Interviewer: A tryptophan on a strand stands out in this site on our target, an SRPBCC family protein from Actinomycetota. The binder is a nanobody, and both chains are numbered sequentially, without an antibody scheme.

The target sequence is: MLRRMDLTKYQHRDSVTVNAAPEAVYAVVADVTRIGELSPVCKRAQWTDDDHTRFTGDNETPERQWTTHCRVDVAEPGKEFAFINCGMDGTHELVRWSYTFAPAGDGTEVTEHWQVLPGYVEYVSGLAPGMDIEELLDGTVPRTKEGIAETLGNLKAVAES

The starting nanobody is: EVQLQESGGGLVQAGGSLRLSCAASGSLLDSYLMGWYRQAPGKQREVVAVIFVLDVTAYVDSVKGRFTISRDNAKNTVYLQMNSLKPEDTAVYYCNVADQNNPRKREWGKGTLVTVSS

Backbone model:
Amino acid sequence: MLRRMDLTKYQHRDSVTVNAAPEAVYAVVADVTRIGELSPVCKRAQWTDDDHTRFTGDNETPERQWTTHCRVDVAEPGKEFAFINCGMDGTHELVRWSYTFAPAGDGTEVTEHWQVLPGYVEYVSGLAPGMDIEELLDGTVPRTKEGIAETLGNLKAVAES
Amino acid sequence: EVQLQESGGGLVQAGGSLRLSCAASGSLLDSYLMGWYRQAPGKQREVVAVIFVLDVTAYVDSVKGRFTISRDNAKNTVYLQMNSLKPEDTAVYYCNVADQNNPRKREWGKGTLVTVSS
Repeated sequence: MLRRMDLTKYQHRDSVTVNAAPEAVYAVVADVTRIGELSPVCKRAQWTDDDHTRFTGDNETPERQWTTHCRVDVAEPGKEFAFINCGMDGTHELVRWSYTFAPAGDGTEVTEHWQVLPGYVEYVSGLAPGMDIEELLDGTVPRTKEGIAETLGNLKAVAES
Repeated sequence: EVQLQESGGGLVQAGGSLRLSCAASGSLLDSYLMGWYRQAPGKQREVVAVIFVLDVTAYVDSVKGRFTISRDNAKNTVYLQMNSLKPEDTAVYYCNVADQNNPRKREWGKGTLVTVSS
């Protein structure tokens, strides 16, 4: 009858060592207004509340542009910054992004983690009933892996400059 | 804000091909999901093919390997190339795009009729 989609395969994590203290690397990542220095896709971001718990991100590729609404999930200085991508209308939790920071000698090992959430299936099913969501997610994984690698490389360059 | 006009339908023999076009009145850059849908007589409208962000495509199982969705942003046009057509593909075909500002508001055009004869 109903088959729950296994979302554990729609995740990825990668790491980079940054020659800066964990709190300093965290500060770059947690200032979402700097995301355009890091992300190959999200060109700009702005806080939408005074408590810095919600922000929007303006995404751009040669083919598309779209704005997403995000909610901060974890903000532990020097340890973890995580947020939920809630899509263009904020109604479904689609993806969780997490950055963790661990001491590595005098520097920091930063791990970026991406995880598709159950809300993605609900959201897409509402927009395009009957669409093969696994095919869409399978197509998304390789591009996300490349984006994560680029973001981590840019973070290293920015934080070490 | 984007208005759509489907074209390219017609009568074709089984095994034949058609290319549907969907002309958009505005830029497709703001459209994060573009799709072709169809409605056969007496049936509900169903998804056929979509293009999602990052140009990821997906198809309903019955058309995989036979249909290809594509777009040309310079011409503000979405295409559906339909090969190896079957009588079961007979339907009115609609294109639709989801506007990033109101993604649940779906404006449908008149569609274009595809008839596949055996």

Designer: That residue is the target's Trp66. The binder's CDR1 lies along target residues Glu63 to Gln65, CDR2 reaches Trp66 and the helix bearing Leu136 and Arg143, and CDR3 approaches Met88 and Leu127. Every structure and binding effect here is computed, with nothing measured. Each step starts from the baseline, the best design so far.

Interviewer: If we swap in Q100S+N101Y, does the binder hold the target any differently?

Designer: Yes, it is predicted to hold on better, and both edits enter the baseline. In CDR3, Ser100 stays against target Trp66, leaves Met88, and hydrogen-bonds to the backbone of Gln65 instead of Thr67. Binder Tyr101 only grazes target Gln65, where asparagine had no steady contact. Neither edit can take the credit alone.

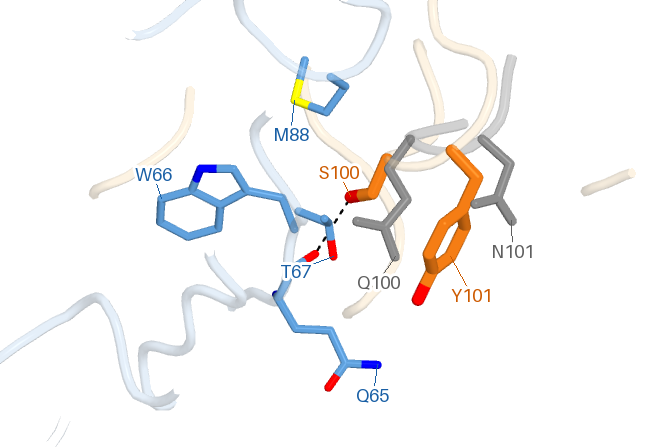
Q100S+N101Y, with old side chains gray, new ones orange, and target Gln65, Trp66, Thr67 and Met88 blue. Only one of the repeated predictions is pictured each time, with dashes for its possible hydrogen bonds; the text goes by what most predictions agree on, which may be fewer bonds.

Interviewer: Does I51E+S100L leave affinity intact?

Designer: Yes, predicted affinity is intact, and the baseline stays. Glu51 in CDR2 gains a salt bridge to target Arg64, and Leu100 reaches target Met88 and Tyr123. But binder positions 29 and 100 lose their hydrogen bonds to the target's Gln65 backbone, so gains and losses may cancel.

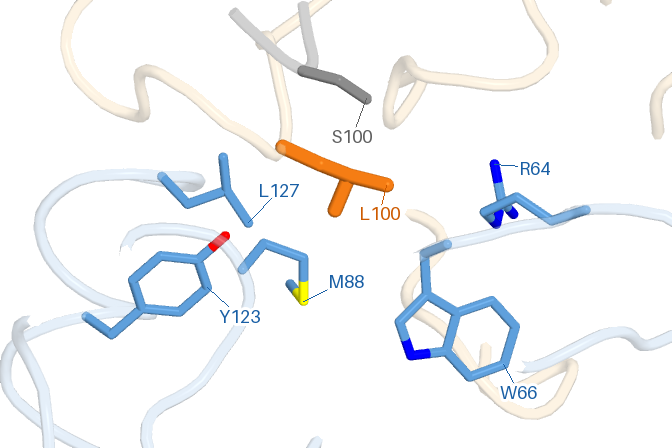
S100L, with the old binder laid onto the new pose, among target Arg64, Trp66, Met88 and Tyr123.

Interviewer: Tell me whether L29R affects binding.

Designer: It seems to: modelled binding improves, and we keep the edit. Like leucine, this CDR1 arginine rests against target Glu63 and pairs backbones with Gln65. It also hydrogen-bonds to the backbone of target Thr61 and Pro62, where its long side chain and donor-rich tip probably suit exposed carbonyls.

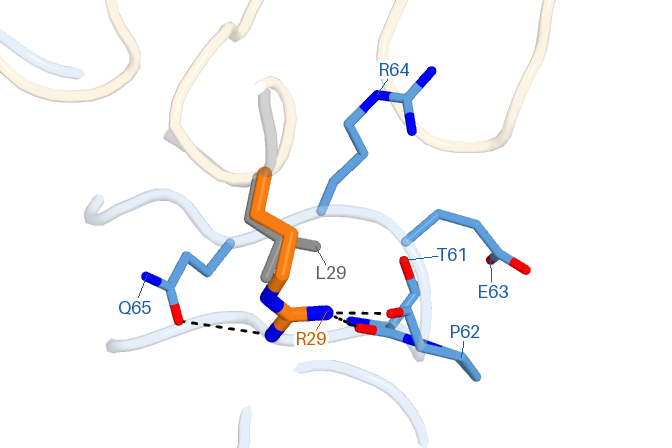
L29R beside target Thr61 through Gln65.

Interviewer: Any binding benefit from S100D?

Designer: None. It's a predicted liability, so serine stays. Aspartate touches target Met88 but gives up the Gln65 backbone bond and the Trp66 contact. Leucine also lost that bond in a neutral step, so the negative charge may be the additional cost.

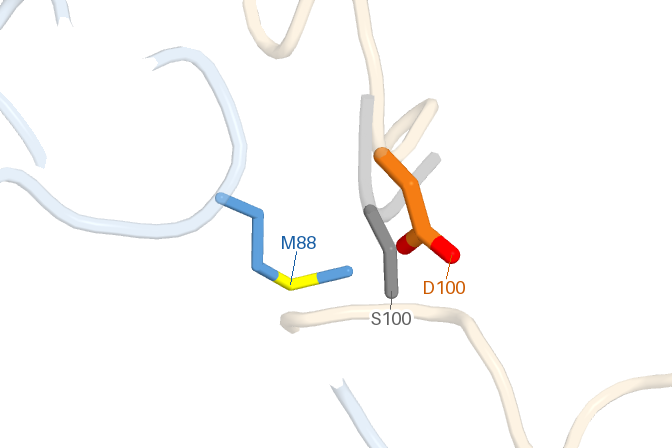
S100D near target Met88, with the old binder laid onto the new pose.

Interviewer: Does Y32W+P103D enhance binding?

Designer: No, it reduces computed binding, and both edits are dropped. The larger Trp32 in CDR1 reaches target Leu94 and Tyr123 but leaves Trp66, while Asp103 in CDR3 loses proline's contact with target Met88. Binder Ser100 also lets go of the target strand. Either edit could be responsible.

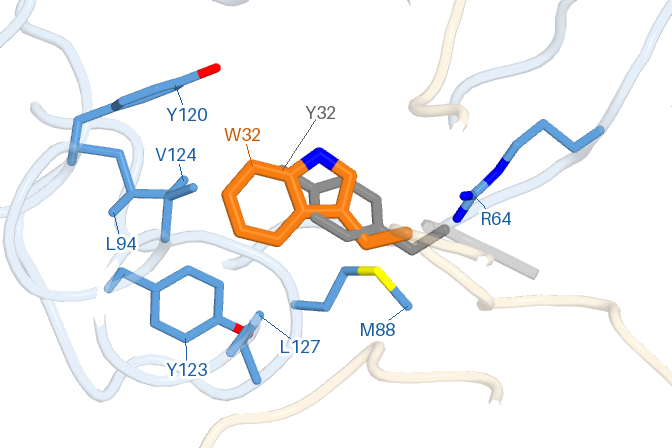
Y32W among target Arg64, Met88, Leu94, Tyr123 and Leu127.

Interviewer: Does D30S+Y101V+R106S strengthen binding?

Designer: No, binding is expected to weaken, so the baseline stands. Each smaller side chain gives something up on the target: Ser30 a hydrogen bond to Gln65, Val101 contact with Thr67, and Ser106 a bond to the Leu127 backbone. Their separate costs are unknown.

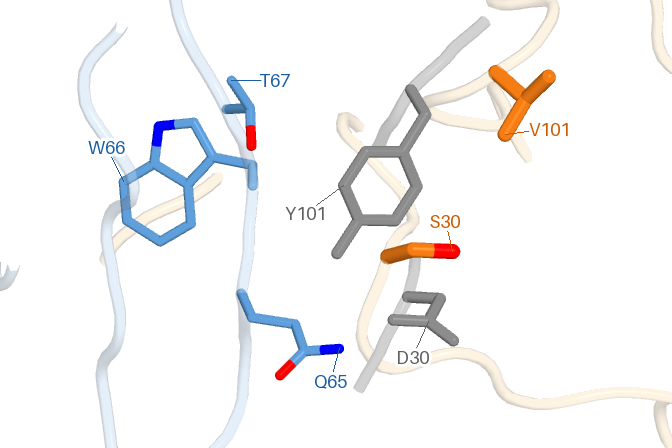
D30S+Y101V near target Gln65, Trp66 and Thr67.

Interviewer: If we swap in R29I, does the binder hold on any differently?

Designer: Yes, it loses some hold in the prediction, so arginine stays. Isoleucine lies against target Glu63 to Gln65 and keeps the backbone pairing, but its side chain cannot bond to Thr61 or Pro62. Both leucine and isoleucine trail arginine, suggesting that those polar bonds matter.

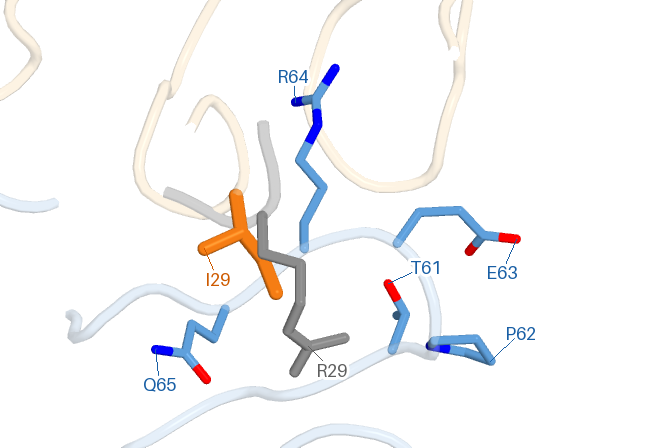
R29I beside target Thr61 through Gln65.

Interviewer: Does L54S leave affinity intact?

Designer: No, predicted affinity drops sharply, and we keep leucine. In CDR2, Leu54 nestles against target Trp66 and Arg143, with its backbone bonded to the arginine. Serine yields no reliable binding arrangement, so its contacts can't be read. I infer that nonpolar bulk here anchors the loop.

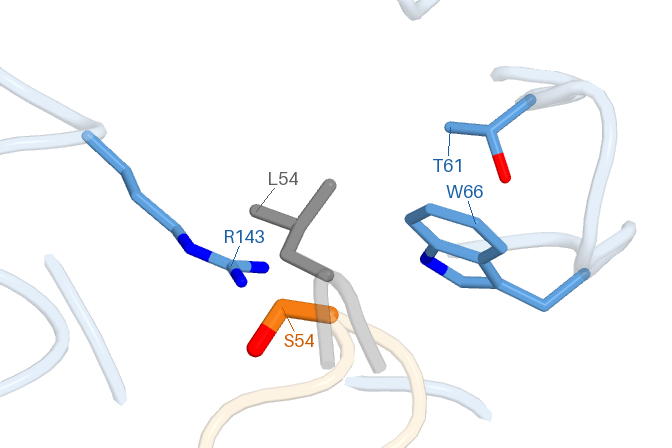
L54S with target Thr61, Trp66 and Arg143.

Interviewer: Tell me whether A98I+P103G+K105R affects binding.

Designer: It seems to: computed binding improves, and all three CDR3 edits join the baseline. Ile98 presses against target Leu127, which alanine hardly reached, and Arg105 bonds to that leucine's backbone, where lysine had no steady partner. Gly103 largely releases target Met88, while Ser100 gains backbone pairing with target Thr67 and Tyr101 bonds to target Gln65. The loop may be settling better, but no edit is isolated.

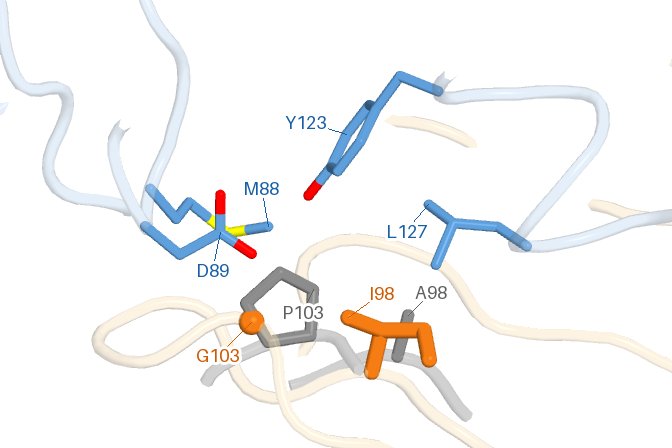
A98I+P103G near target Met88, Asp89, Tyr123 and Leu127.

Interviewer: Any binding benefit from Y101H+G103V?

Designer: No predicted benefit and no harm, so the baseline holds. Val103 meets target Met88, Asp89 and Leu127, and binder Arg104 gains a salt bridge to that aspartate. However, His101 loses the bond to target Gln65, and the bonds from Ser100 to target Thr67 and Arg105 to target Leu127 disappear. It looks like an even trade.

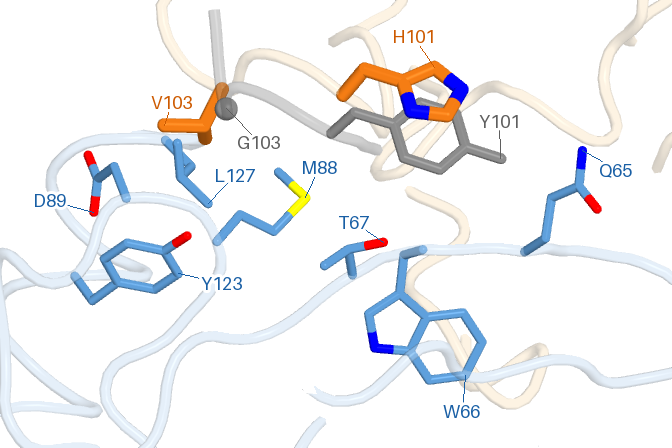
Y101H+G103V with target Gln65, Thr67, Met88, Asp89 and Leu127.

Interviewer: Does V56Y enhance binding?

Designer: No, it reduces modelled binding, and valine stays. This CDR2 position faces Leu136 and Gly139 on the target helix. Tyrosine adds target Thr140 and Arg143, but binder Leu54 loses its backbone bond to that arginine, and binder Ala58 leaves target Glu135. The ring may be too bulky for the loop to sit closely.

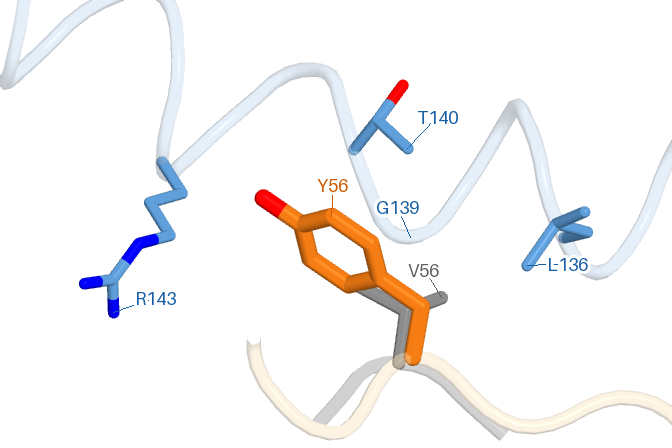
V56Y against target Leu136, Gly139, Thr140 and Arg143.

Interviewer: Does Y32R+D99Q+Y101L strengthen binding?

Designer: No, predicted binding gets much weaker, and none is kept. Arg32 gains a salt bridge to target Asp89 and a bond to Tyr123, but loses Trp66 and Arg64. Gln99 has no steady contact, and Leu101 trades the bond to target Gln65 for contact with Met88 and Asp89. Binder Leu33 also leaves target Leu127. A new salt bridge doesn't guarantee a better interface.

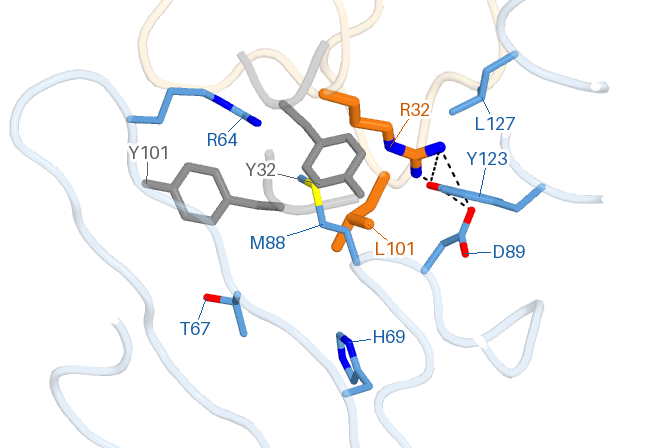
Y32R+Y101L among target Arg64, Met88, Asp89, Tyr123 and Leu127.

Interviewer: If we swap in Y101K, does the hold change?

Designer: Yes, the computed hold weakens, so tyrosine stays. Lysine only brushes target Gln65, where tyrosine hydrogen-bonds. Binder Ser100 and Arg105 also lose their bonds to target Thr67 and Leu127, so the ring may help position CDR3.

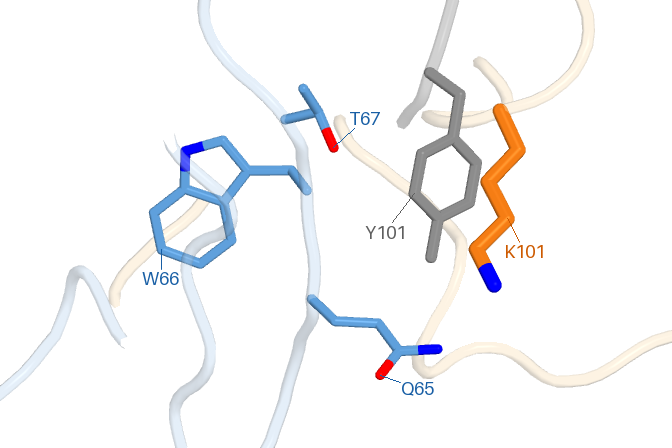
Y101K near target Gln65, Trp66 and Thr67.

Interviewer: Does F52D leave affinity intact?

Designer: No, predicted affinity actually increases, and the edit enters the baseline. Asp52 in CDR2 keeps the backbone bond to target Arg64 and contact with Leu136, but loses Val124. Binder Tyr37 regains a bond to the target's Leu127 backbone, and Val53 meets target Arg64, though Tyr32 loses its bond there. Removing the ring may let neighbours settle, but the contacts don't explain why aspartate suits.

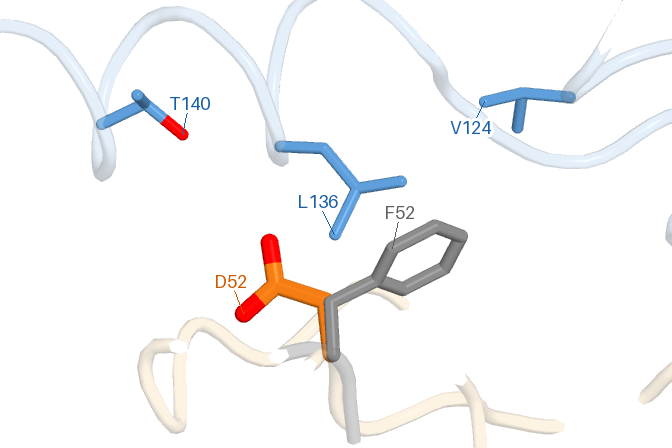
F52D near target Val124, Leu136 and Thr140.

Interviewer: Tell me whether V53I+Y101N+N102T affects binding.

Designer: It doesn't appear to in the prediction, so the baseline is unchanged. Ile53 in CDR2 touches target Arg64 and Trp66, as valine does. Asn101 loses the bond to target Gln65, and position 102 remains at the fringe, near target Asp89.

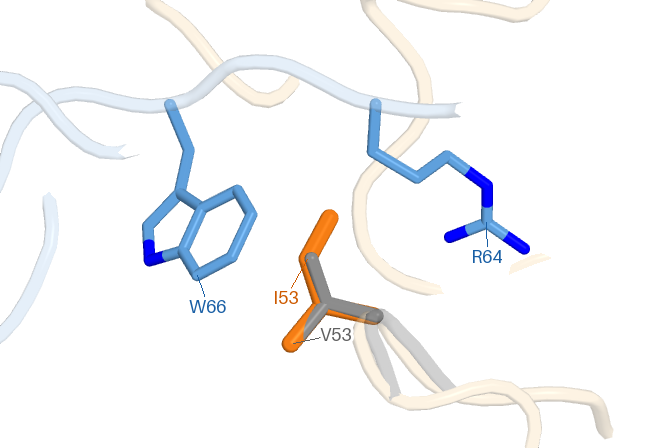
V53I beside target Arg64 and Trp66.

Interviewer: Any binding benefit from V53I alone?

Designer: None. It's a modelled liability, and valine stays. Isoleucine keeps the same neighbours and adds a backbone bond to target Arg64, but binder Tyr37 loses its bond to target Leu127. The extra bulk may nudge the binder, a cost the accompanying CDR3 edits apparently offset in the previous step.

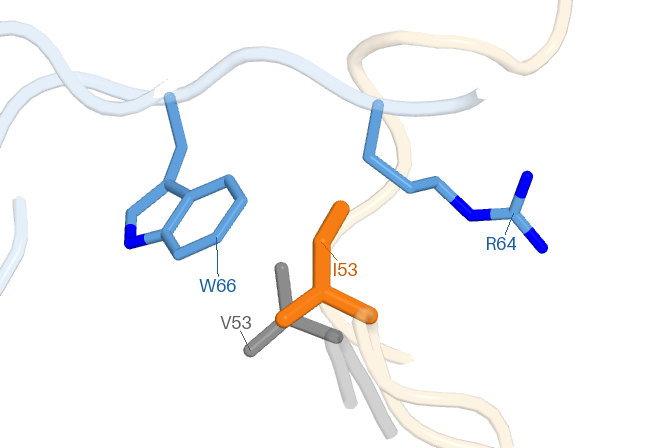
V53I with target Arg64 and Trp66.

Interviewer: Does Y32R by itself enhance binding?

Designer: No, it greatly reduces predicted binding, so tyrosine stays. Tyrosine rests on target Met88, whereas arginine only skims Trp66, Met88 and Tyr123. The binder shifts, and its Arg29 and Asp30 lose bonds to target Thr61 and Gln65. Charge probably fits poorly in this largely nonpolar patch, which could also explain the earlier step containing Y32R.

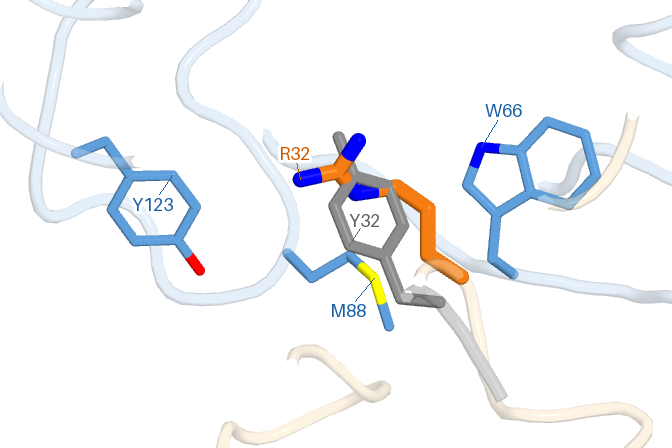
Y32R near target Trp66, Met88 and Tyr123.

Interviewer: Does M34L+V56I strengthen binding?

Designer: No, computed binding gets weaker, and neither is kept. Leu34 in CDR1 loses methionine's faint contact with target Arg64. Ile56 exchanges target Arg143 for Thr140, and binder Asp52 leaves target Leu136. Crowding at position 56 would fit the tyrosine result, though M34L may contribute.

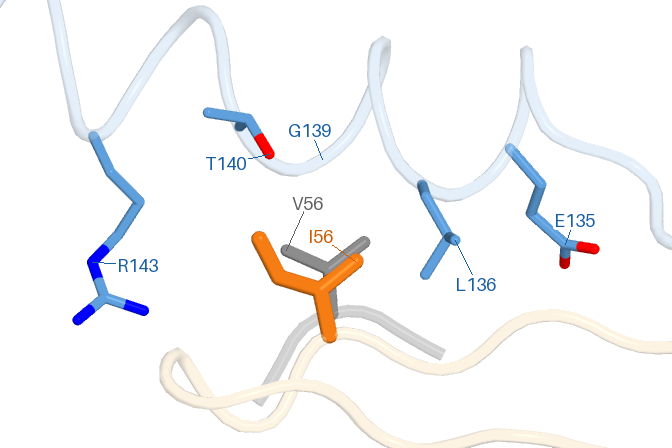
V56I against target Glu135, Leu136, Gly139, Thr140 and Arg143.

Interviewer: Which design comes out best overall?

Designer: The one carrying L29R+F52D+A98I+Q100S+N101Y+P103G+K105R. It is predicted to bind far better than the start, with a confidently modelled interface.

Its sequence is: EVQLQESGGGLVQAGGSLRLSCAASGSLRDSYLMGWYRQAPGKQREVVAVIDVLDVTAYVDSVKGRFTISRDNAKNTVYLQMNSLKPEDTAVYYCNVIDSYNGRRREWGKGTLVTVSS

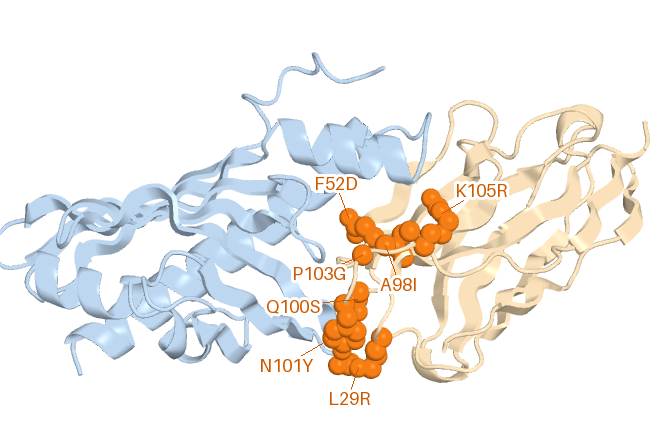
The final complex, with the target pale blue, the binder pale orange, and side chains that differ from the start as orange spheres.

Interviewer: So what does this target want from a binder?

Designer: Along target Thr61 to Thr67, the predictions favor hydrogen bonding, much of it to backbone. The binder supplies that through a long donor at Arg29, a small polar Ser100, and Asp30 and Tyr101.

They also favor well-sized nonpolar contacts: Val53 and Leu54 on target Trp66, Val56 against the helix, and Tyr32 on target Met88. Ile98 and Arg105 engage target Leu127, though their benefit is seen only together with Gly103. Aspartate is preferred to phenylalanine at binder position 52. Framework Lys64 forms salt bridges with target Asp132 and Glu135, but no step tests it.

On the binder, the predictions argue most strongly against serine at 54 and arginine at 32. They also disfavor aliphatic residues at 29, aspartate at 100, lysine at 101, and extra bulk at 53 or 56. Added contacts tend not to help when they cost the hydrogen bonds that seat the loops.